Side-chain replacements in a minibinder against ferredoxin

The target was a bacterial ferredoxin.

Target sequence: MAYVINERCIGELDGSCVDVCPVDCIYEGLTKRYINPGECIDCGACLPECPVDAIVAPTEGPDPIWIDDNAAFFAVPLPGRDAPLGSPGGAYGTGGIGVDTPLVTSRTKE

Starting binder sequence: QHLSFKEMTKENILKFLLEKAKNGKSIQEIHADHAELVMNAMEEETSASPKEMLAKLRIASKVWKEFWKEINQ

Backbone model:
């Protein structure tokens, strides 16, 4: 099971969690970062690095909405795209995805 | 091939990744192999302090970025 980034990350985009991820599985959307559950190795290094405590360990009972949102970022085509991202092989080469999931977009309008 | 926790150095991890690329593996396959290497080394290590563990994880992070730069030249 993977670590999950919740709504506290929206609008923050701090990069401290990215720098410690040994498998580079933390991707940048538009207003929020997303952990790829297919790439995460559950090392926990990212959790204490987040200044707004947006990262939840799987053993801490993350909200299913955010479990699903983090997974959907990779499994479902994002707005403006024809195919899901899948597992691109790490975030570094993507340069930032530049779009959010529909859920996150709806939350920035609230 | 695998590396123990102590063998997780910049040189050894980079050599591991470059050999996979030389053998024609895709970036996604090499990334999966990288993740498995790190996970296995962490699981085998029982005596590292949290500071020592984090230092190795940061090495793995930096080496992945160096590998990406190397293959995209």
């Amino acid at each position: 099971m993977a670590y999950v980034i919740n709504e506290r990350c929206i609008g923050e985009l701090d990069g401290s969690c990215v720098d410690v991820c040994p498998v580079d599985c933390i991707y940048e959307g538009l207003t929020k970062r997303y952990i790829n559950p297919g790439e995460c190795i559950d090392c926990g290094a990212c959790l204490p690095e987040c200044p707004v405590d947006a990262i939840v360990a799987p053993t801490e009972g993350p909200d299913p909405i955010w479990i699903d949102d983090n997974a959907a970022f990779f499994a479902v085509p994002l707005p403006g795209r024809d195919a899901p991202l899948g597992s691109p092989g790490g975030a570094y080469g993507t340069g930032g995805i530049g779009v959010d999931t529909p859920l996150v977009t709806s939350r920035t309008k609230e | 091939q695998h590396l123990s926790f102590k063998e997780m150095t910049k040189e050894n991890i980079l050599k591991f990744l470059l050999e996979k690329a030389k053998n024609g593996k895709s970036i996604q396959e090499i990334h999966a192999d990288h993740a498995e290497l790190v996970m296995n080394a962490m699981e085998e290590e029982t005596s590292a302090s949290p500071k020592e563990m984090l230092a190795k994880l940061r090495i793995a992070s930096k080496v992945w970025k160096e590998f990406w730069k190397e293959i995209n030249q």

All structures and binding changes described here were predicted by computation, not measured at the bench.

1. The first round combined p.Leu57Ser, p.Ser61Arg and p.Lys65Glu, and predicted binding was stronger than that of the starting binder. All three sat in the binder's third helix. Ser61 had hydrogen-bonded to the backbone of target Asp19 and Cys21, whereas Arg61 bonded to the backbone of target Val18 and formed a salt bridge with target Asp24. The smaller Ser57 kept target Pro22 but gave up Cys43, and Glu65 still lay against target Tyr92. The new charge pair was a plausible source of the gain, though no replacement was isolated. This variant became the parent sequence.

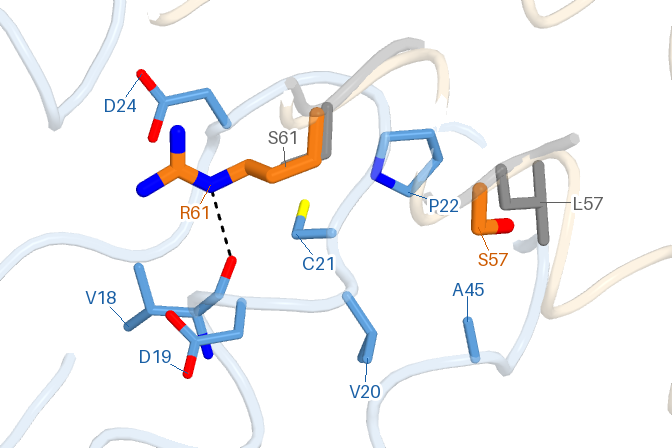
Replacements p.Ser61Arg and p.Leu57Ser, with old side chains gray, new ones orange and target residues, including Val18, Pro22 and Asp24, blue. Each close-up shows one of several predicted models, with close polar atoms joined by dashes; the discussion ignores those that don't recur across predictions.

2. The variant with p.Met42Val, p.Ser57Met and p.Glu65Arg was predicted to bind worse than the parent sequence. Met57 reached beyond target Pro22 to Cys43 and Ala45, and Arg65 stayed on target Tyr92. However, the shorter Val42, in the second helix, let go of target Pro22, and binder Trp64 lost its hydrogen bond to target Asp24. The losses may have outweighed the added packing, and the variant was dropped.

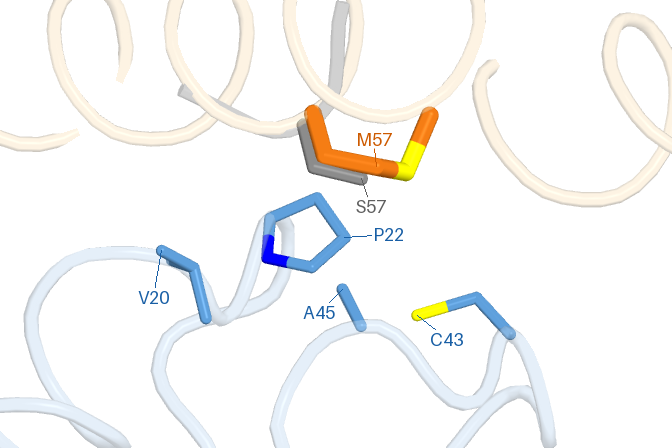
Replacement p.Ser57Met beside target Val20, Pro22, Cys43 and Ala45.

3. When the binder carried p.Ala35Ile, p.Val38Gln and p.Glu65Ile, its predicted affinity fell steeply, and the parent sequence stood. The variant could not be placed reliably on the target. Binder Ala35 and Val38, in the second helix, had covered a nonpolar patch made of target Pro22, Val23 and Ile41. Extra bulk or a polar amide could have spoiled that fit, though the change beside target Tyr92 may also have mattered.

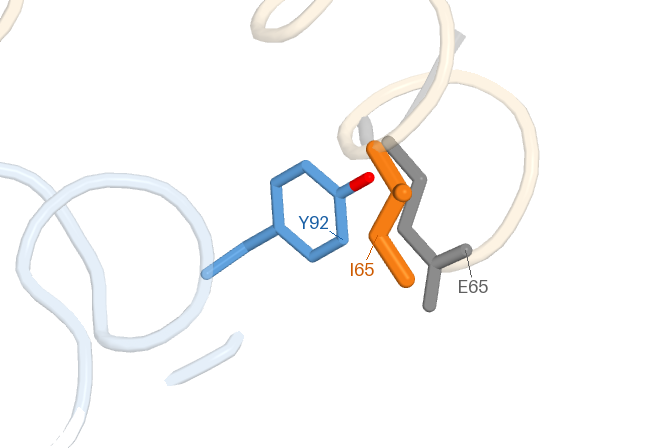
Replacement p.Glu65Ile near target Tyr92, overlaid on the parent's pose.

4. Following p.His34Ile, p.Ala60Phe and p.Trp68Ile, the modelled complex showed impaired binding. Ile34 could not make the hydrogen bond that His34 had offered the backbone of target Pro22. Ile68 retained target Tyr92 but no longer reached Gly93, while Phe60 met target Pro22 as alanine had. The cost could not be divided among the three, and none was kept.

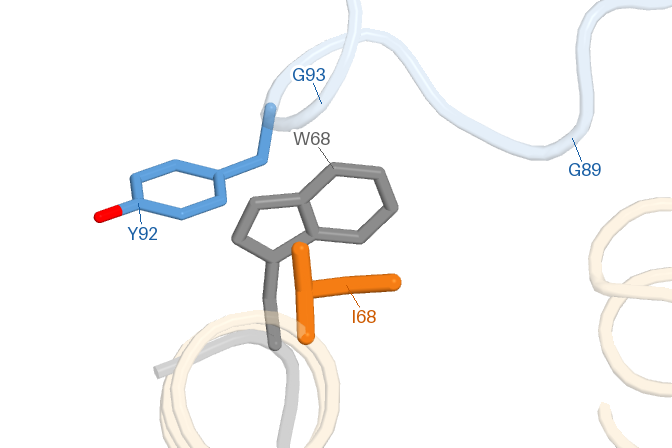
Replacement p.Trp68Ile with target Gly89, Tyr92 and Gly93.

5. With p.Met39Lys, p.Trp68Tyr and p.Lys69Arg in place, the binder outperformed the parent sequence in the prediction. Lys39 rested on target Ile41 as methionine had, and Tyr68 preserved the aromatic cover over target Tyr92 and Gly93. Arg69, near the end of the third helix, added a hydrogen bond to target Tyr92, which lysine had only leaned against. That bond may have supplied the improvement, but the three replacements came together, and all were carried forward.

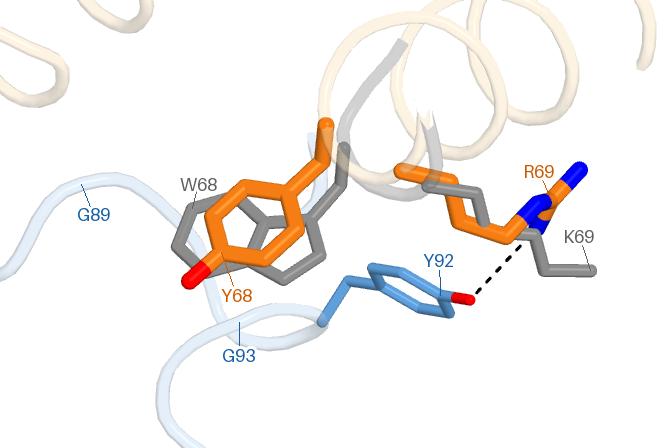
Replacements p.Trp68Tyr and p.Lys69Arg with target Gly89, Tyr92 and Gly93.

6. The p.Glu36Leu replacement was classed as neutral for predicted affinity. Neither glutamate nor leucine at this second-helix position made a lasting contact with the target, which probably explains why removing the charge mattered so little. The parent sequence kept Glu36.

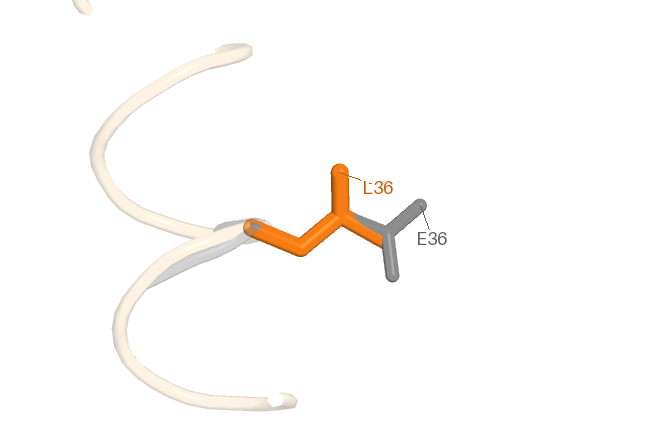
Replacement p.Glu36Leu, with no target residue near enough to draw.

7. For p.Ser57Tyr, p.Arg61Ser and p.Glu65Lys together, computed binding was on par with that of the parent sequence. Ser61 returned to the backbone of target Asp19 and Cys21, and target Asp24 lost both its salt bridge and its hydrogen bond from binder Trp64. In exchange, Lys65 paired with target Asp19, and Tyr57 spread across target Pro22, Cys43 and Ala45. A different salt bridge and broader packing apparently offset the losses, but the variant was not adopted.

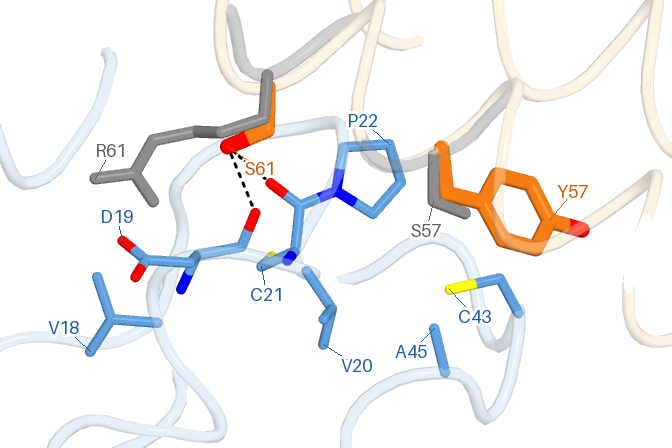
Replacements p.Arg61Ser and p.Ser57Tyr near target Asp19, Cys21, Pro22, Cys43 and Ala45.

8. The variant with p.Ala35Ile, p.Ser57Val and p.Arg61Glu was expected to bind far worse, and it was set aside. No dependable bound arrangement emerged. Glu61 would have put a negative charge near target Asp19 and Asp24, making repulsion a likely factor. Ile35, shared with round 3, was another suspect.

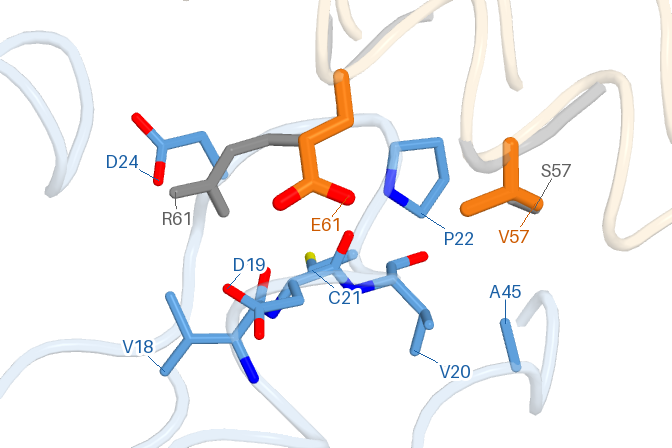
Replacements p.Arg61Glu and p.Ser57Val near target Asp19, Pro22 and Asp24, overlaid on the parent's pose.

9. When the binder carried p.Arg61Lys alone, its predicted affinity rose. Lysine kept both the hydrogen bond to the backbone of target Val18 and the salt bridge with target Asp24, shedding only arginine's contact with target Cys21. Its compact ammonium group may have fitted this loop better than the broad guanidinium, though the contacts themselves did not explain the gain. Lys61 entered the parent sequence.

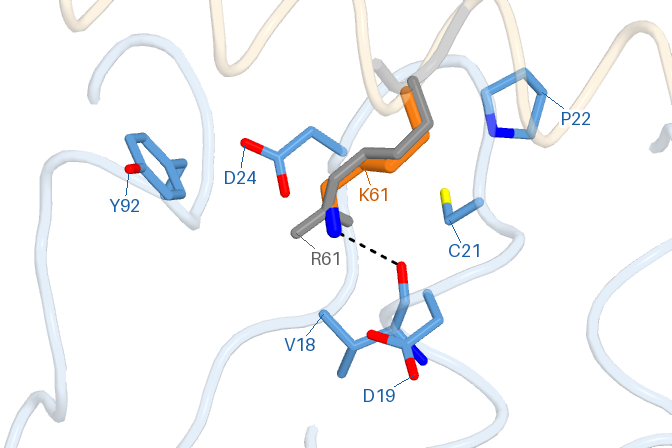
Replacement p.Arg61Lys with target Val18, Asp19, Cys21 and Asp24.

10. Following p.Lys61Tyr, the complex showed severely impaired binding in the prediction, and its geometry became uncertain. A neutral ring could not reproduce lysine's salt bridge with target Asp24, and it may also have crowded the loop. Lys61 stayed.

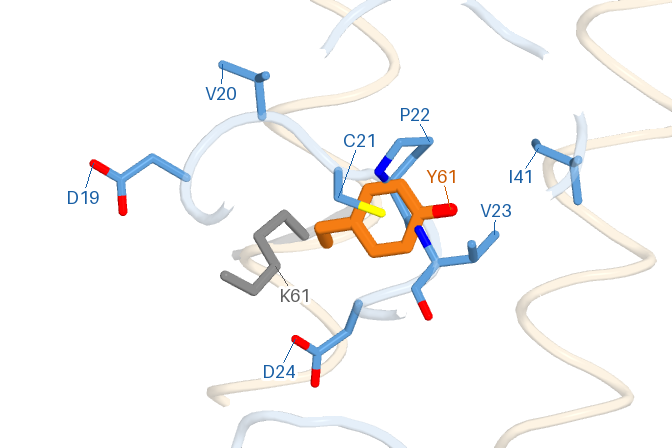
Replacement p.Lys61Tyr near target Asp19, Pro22 and Asp24, superposed on the parent's pose.

11. With p.His31Leu, p.Lys61Val and p.Arg69Tyr in place, the binder was predicted to fall far short of the parent sequence, which was retained. There was no trustworthy structure to inspect, but each replacement removed a side chain that had made a polar link: His31 to the backbone of target Val23, Lys61 to target Val18 and Asp24, and Arg69 to target Tyr92. Any of these losses could have contributed.

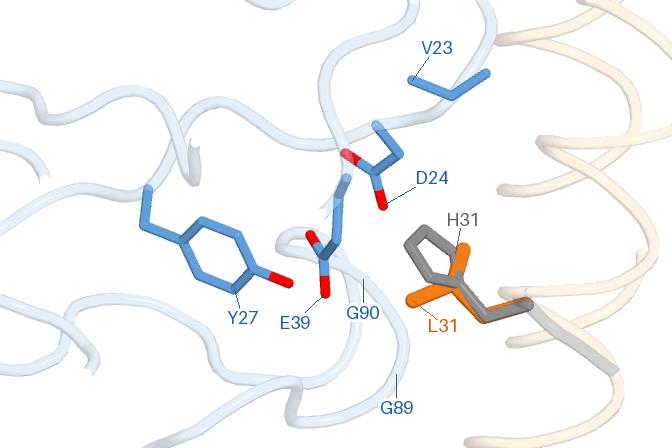
Replacement p.His31Leu near target Val23, Glu39, Gly89 and Gly90, overlaid on the parent's pose.

12. The combination of p.Arg58Pro, p.Lys61Gln and p.Tyr68Ile was classed as strongly reducing predicted affinity, and it was discarded. Its position on the target was unresolved. Arg58 had lain against target Val20 and paired with target Glu49; proline would forfeit that charge and probably distort the third helix. The charge at binder position 61 and the ring at 68 went too, so no single cause stood out.

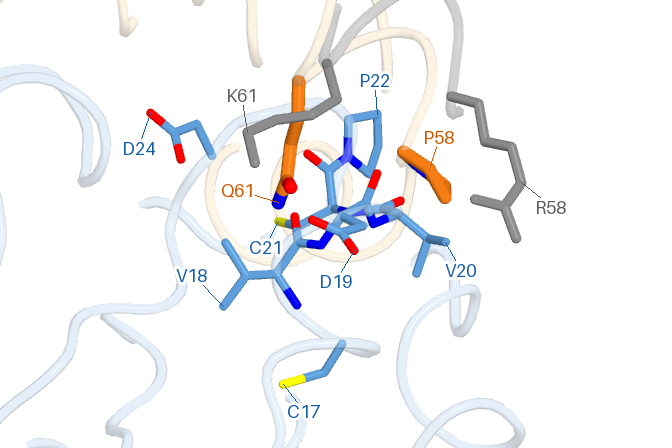
Replacements p.Lys61Gln and p.Arg58Pro near target Val18, Val20 and Asp24, superposed on the parent's pose.

13. When the binder carried p.Lys61Met, its computed affinity dropped sharply, and no convincing complex was obtained. Methionine resembles lysine in length and flexibility but lacks the charged tip, so chain length alone seemed insufficient beside target Asp24. The parent sequence was unchanged.

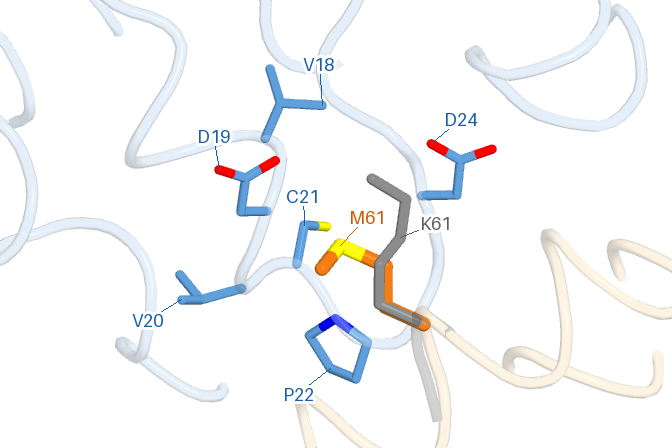
Replacement p.Lys61Met near target Val18, Asp19 and Asp24, overlaid on the parent's pose.

14. Following p.Lys61Ser, modelled binding was greatly impaired, with no reliable placement of the binder, and lysine was again kept. Yet serine had been tolerated here in the starting binder and in round 7. Both had Lys65 and a large residue at position 57, whereas this variant had Glu65 and Ser57. Serine therefore seemed to need support from a nearby positive charge, more packing, or both.

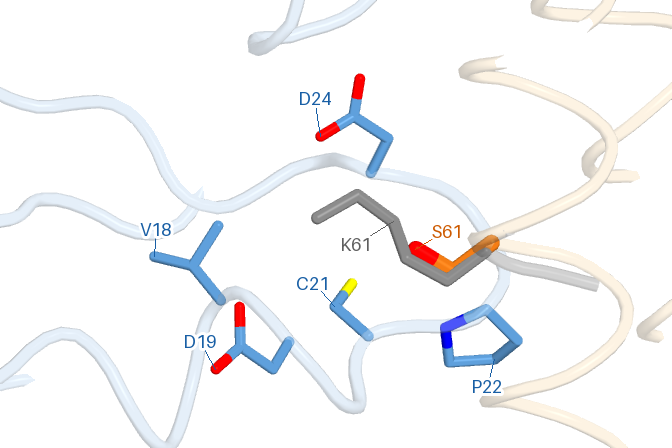
Replacement p.Lys61Ser near target Asp19, Cys21 and Asp24, superposed on the parent's pose.

15. With p.Lys39His, p.Lys61Glu and p.Arg69Thr in place, the binder underperformed the parent sequence by a wide predicted margin and was not taken forward. Its contacts could not be assigned with confidence. As in round 8, Glu61 would have faced the acidic target Asp24. The short Thr69 may also have lost the hydrogen bond to target Tyr92, while the effect of His39 beside target Ile41 remained unknown.

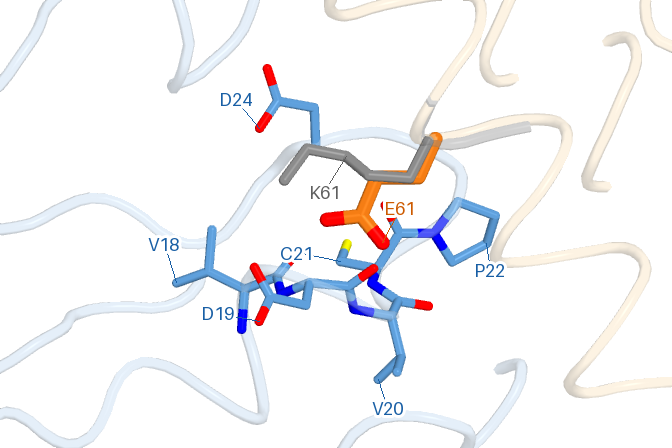
Replacement p.Lys61Glu near target Val18, Asp19 and Asp24, overlaid on the parent's pose.

16. The p.Ala60Phe replacement was classed as affinity-reducing in the prediction. Phe60 still met target Pro22, but binder Met42 shifted from that proline to target Cys43, and binder Trp64 lost its hydrogen bond to target Asp24. The ring apparently unsettled its neighbours, which may also have contributed to the result of round 4. Ala60 was retained.

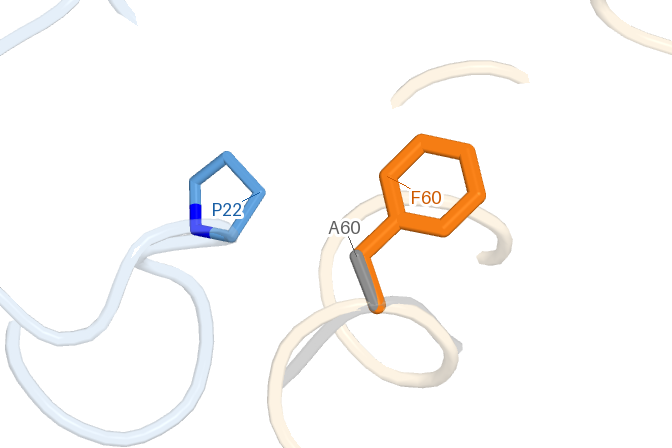
Replacement p.Ala60Phe beside target Pro22.

17. For p.Tyr68Gln, predicted binding was weaker than that of the parent sequence, so Tyr68 remained. Like isoleucine in round 4, glutamine touched target Tyr92 but missed Gly93. Binder His34 picked up target Val23, but binder Val38 lost it, binder His31 left target Gly90, and binder Trp64 no longer hydrogen-bonded to target Asp24. A broad ring at position 68 probably helped seat the binder against this glycine-rich stretch.

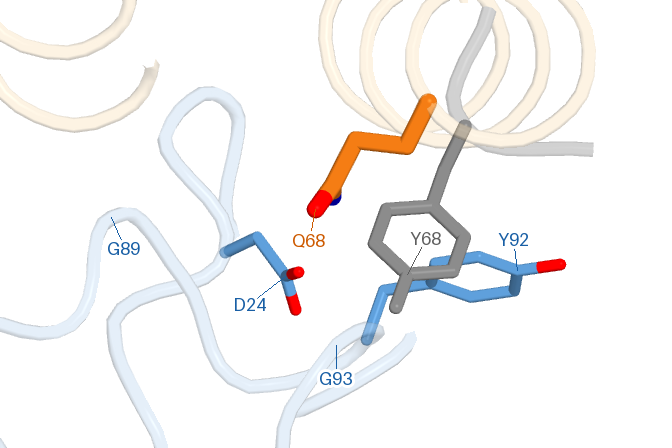
Replacement p.Tyr68Gln with target Asp24, Gly89, Tyr92 and Gly93.

18. The p.Ala35Phe variant was predicted to bind far worse, and it was not kept. It gave no well-defined complex. The methyl group of Ala35 had sat directly against target Val23, where a phenyl ring probably had no room. The same crowding would fit rounds 3 and 8, which both included Ile35.

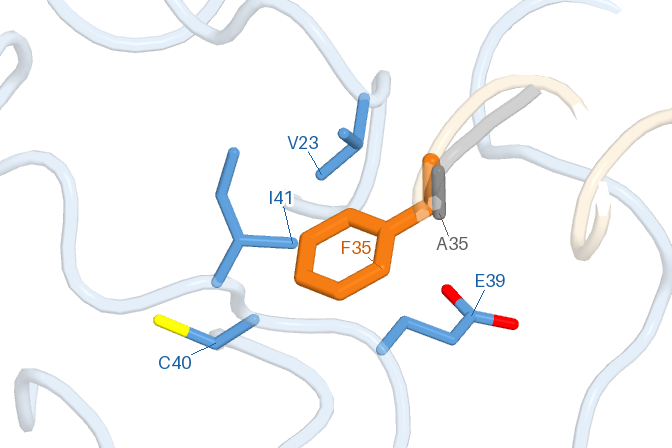
Replacement p.Ala35Phe near target Val23, Glu39, Cys40 and Ile41, superposed on the parent's pose.

The best design was the parent sequence established in round 9, carrying p.Met39Lys, p.Leu57Ser, p.Ser61Lys, p.Lys65Glu, p.Trp68Tyr and p.Lys69Arg relative to the start. Its interface was modelled with confidence, and its predicted binding was far better than that of the starting binder.

Final binder sequence: QHLSFKEMTKENILKFLLEKAKNGKSIQEIHADHAELVKNAMEEETSASPKEMLAKSRIAKKVWEEFYREINQ

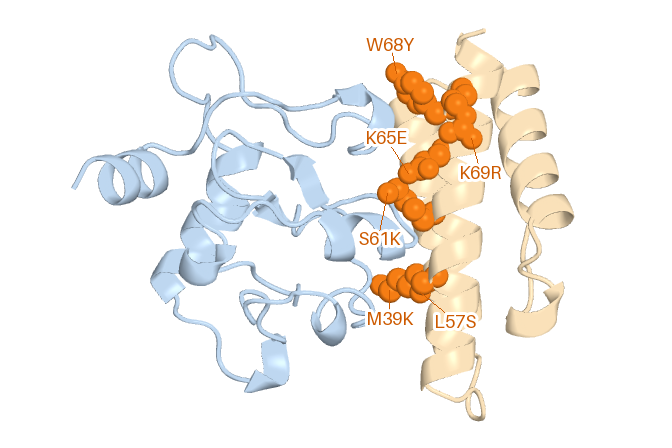
The whole final complex, with the target pale blue, the binder pale orange and side chains that differ from the start as orange spheres.

Overall, the predictions favored a binder whose second and third helices gripped the target segment from Val18 to Asp24. The clearest preference was for a positive charge at binder position 61, lysine ahead of arginine, linking target Asp24 with the backbone of Val18. Around target Pro22 and Val23, they favored small side chains at binder positions 35 and 60, with binder Val38 and Met42 supplying nonpolar contact. At target Tyr92 and Gly93, they favored an aromatic ring at binder position 68, possibly helped by a hydrogen bond from Arg69. The best design also preserved the hydrogen bonds of binder His31, His34 and Trp64 and the salt bridge of Arg58, although none of these was tested alone.

The predictions argued against bulk at binder positions 35 and 60, against giving up the ring at 68 and, less directly, against proline within the third helix. They also disfavored an acidic or neutral residue at 61, where serine held its own only alongside Lys65 and a larger side chain at 57.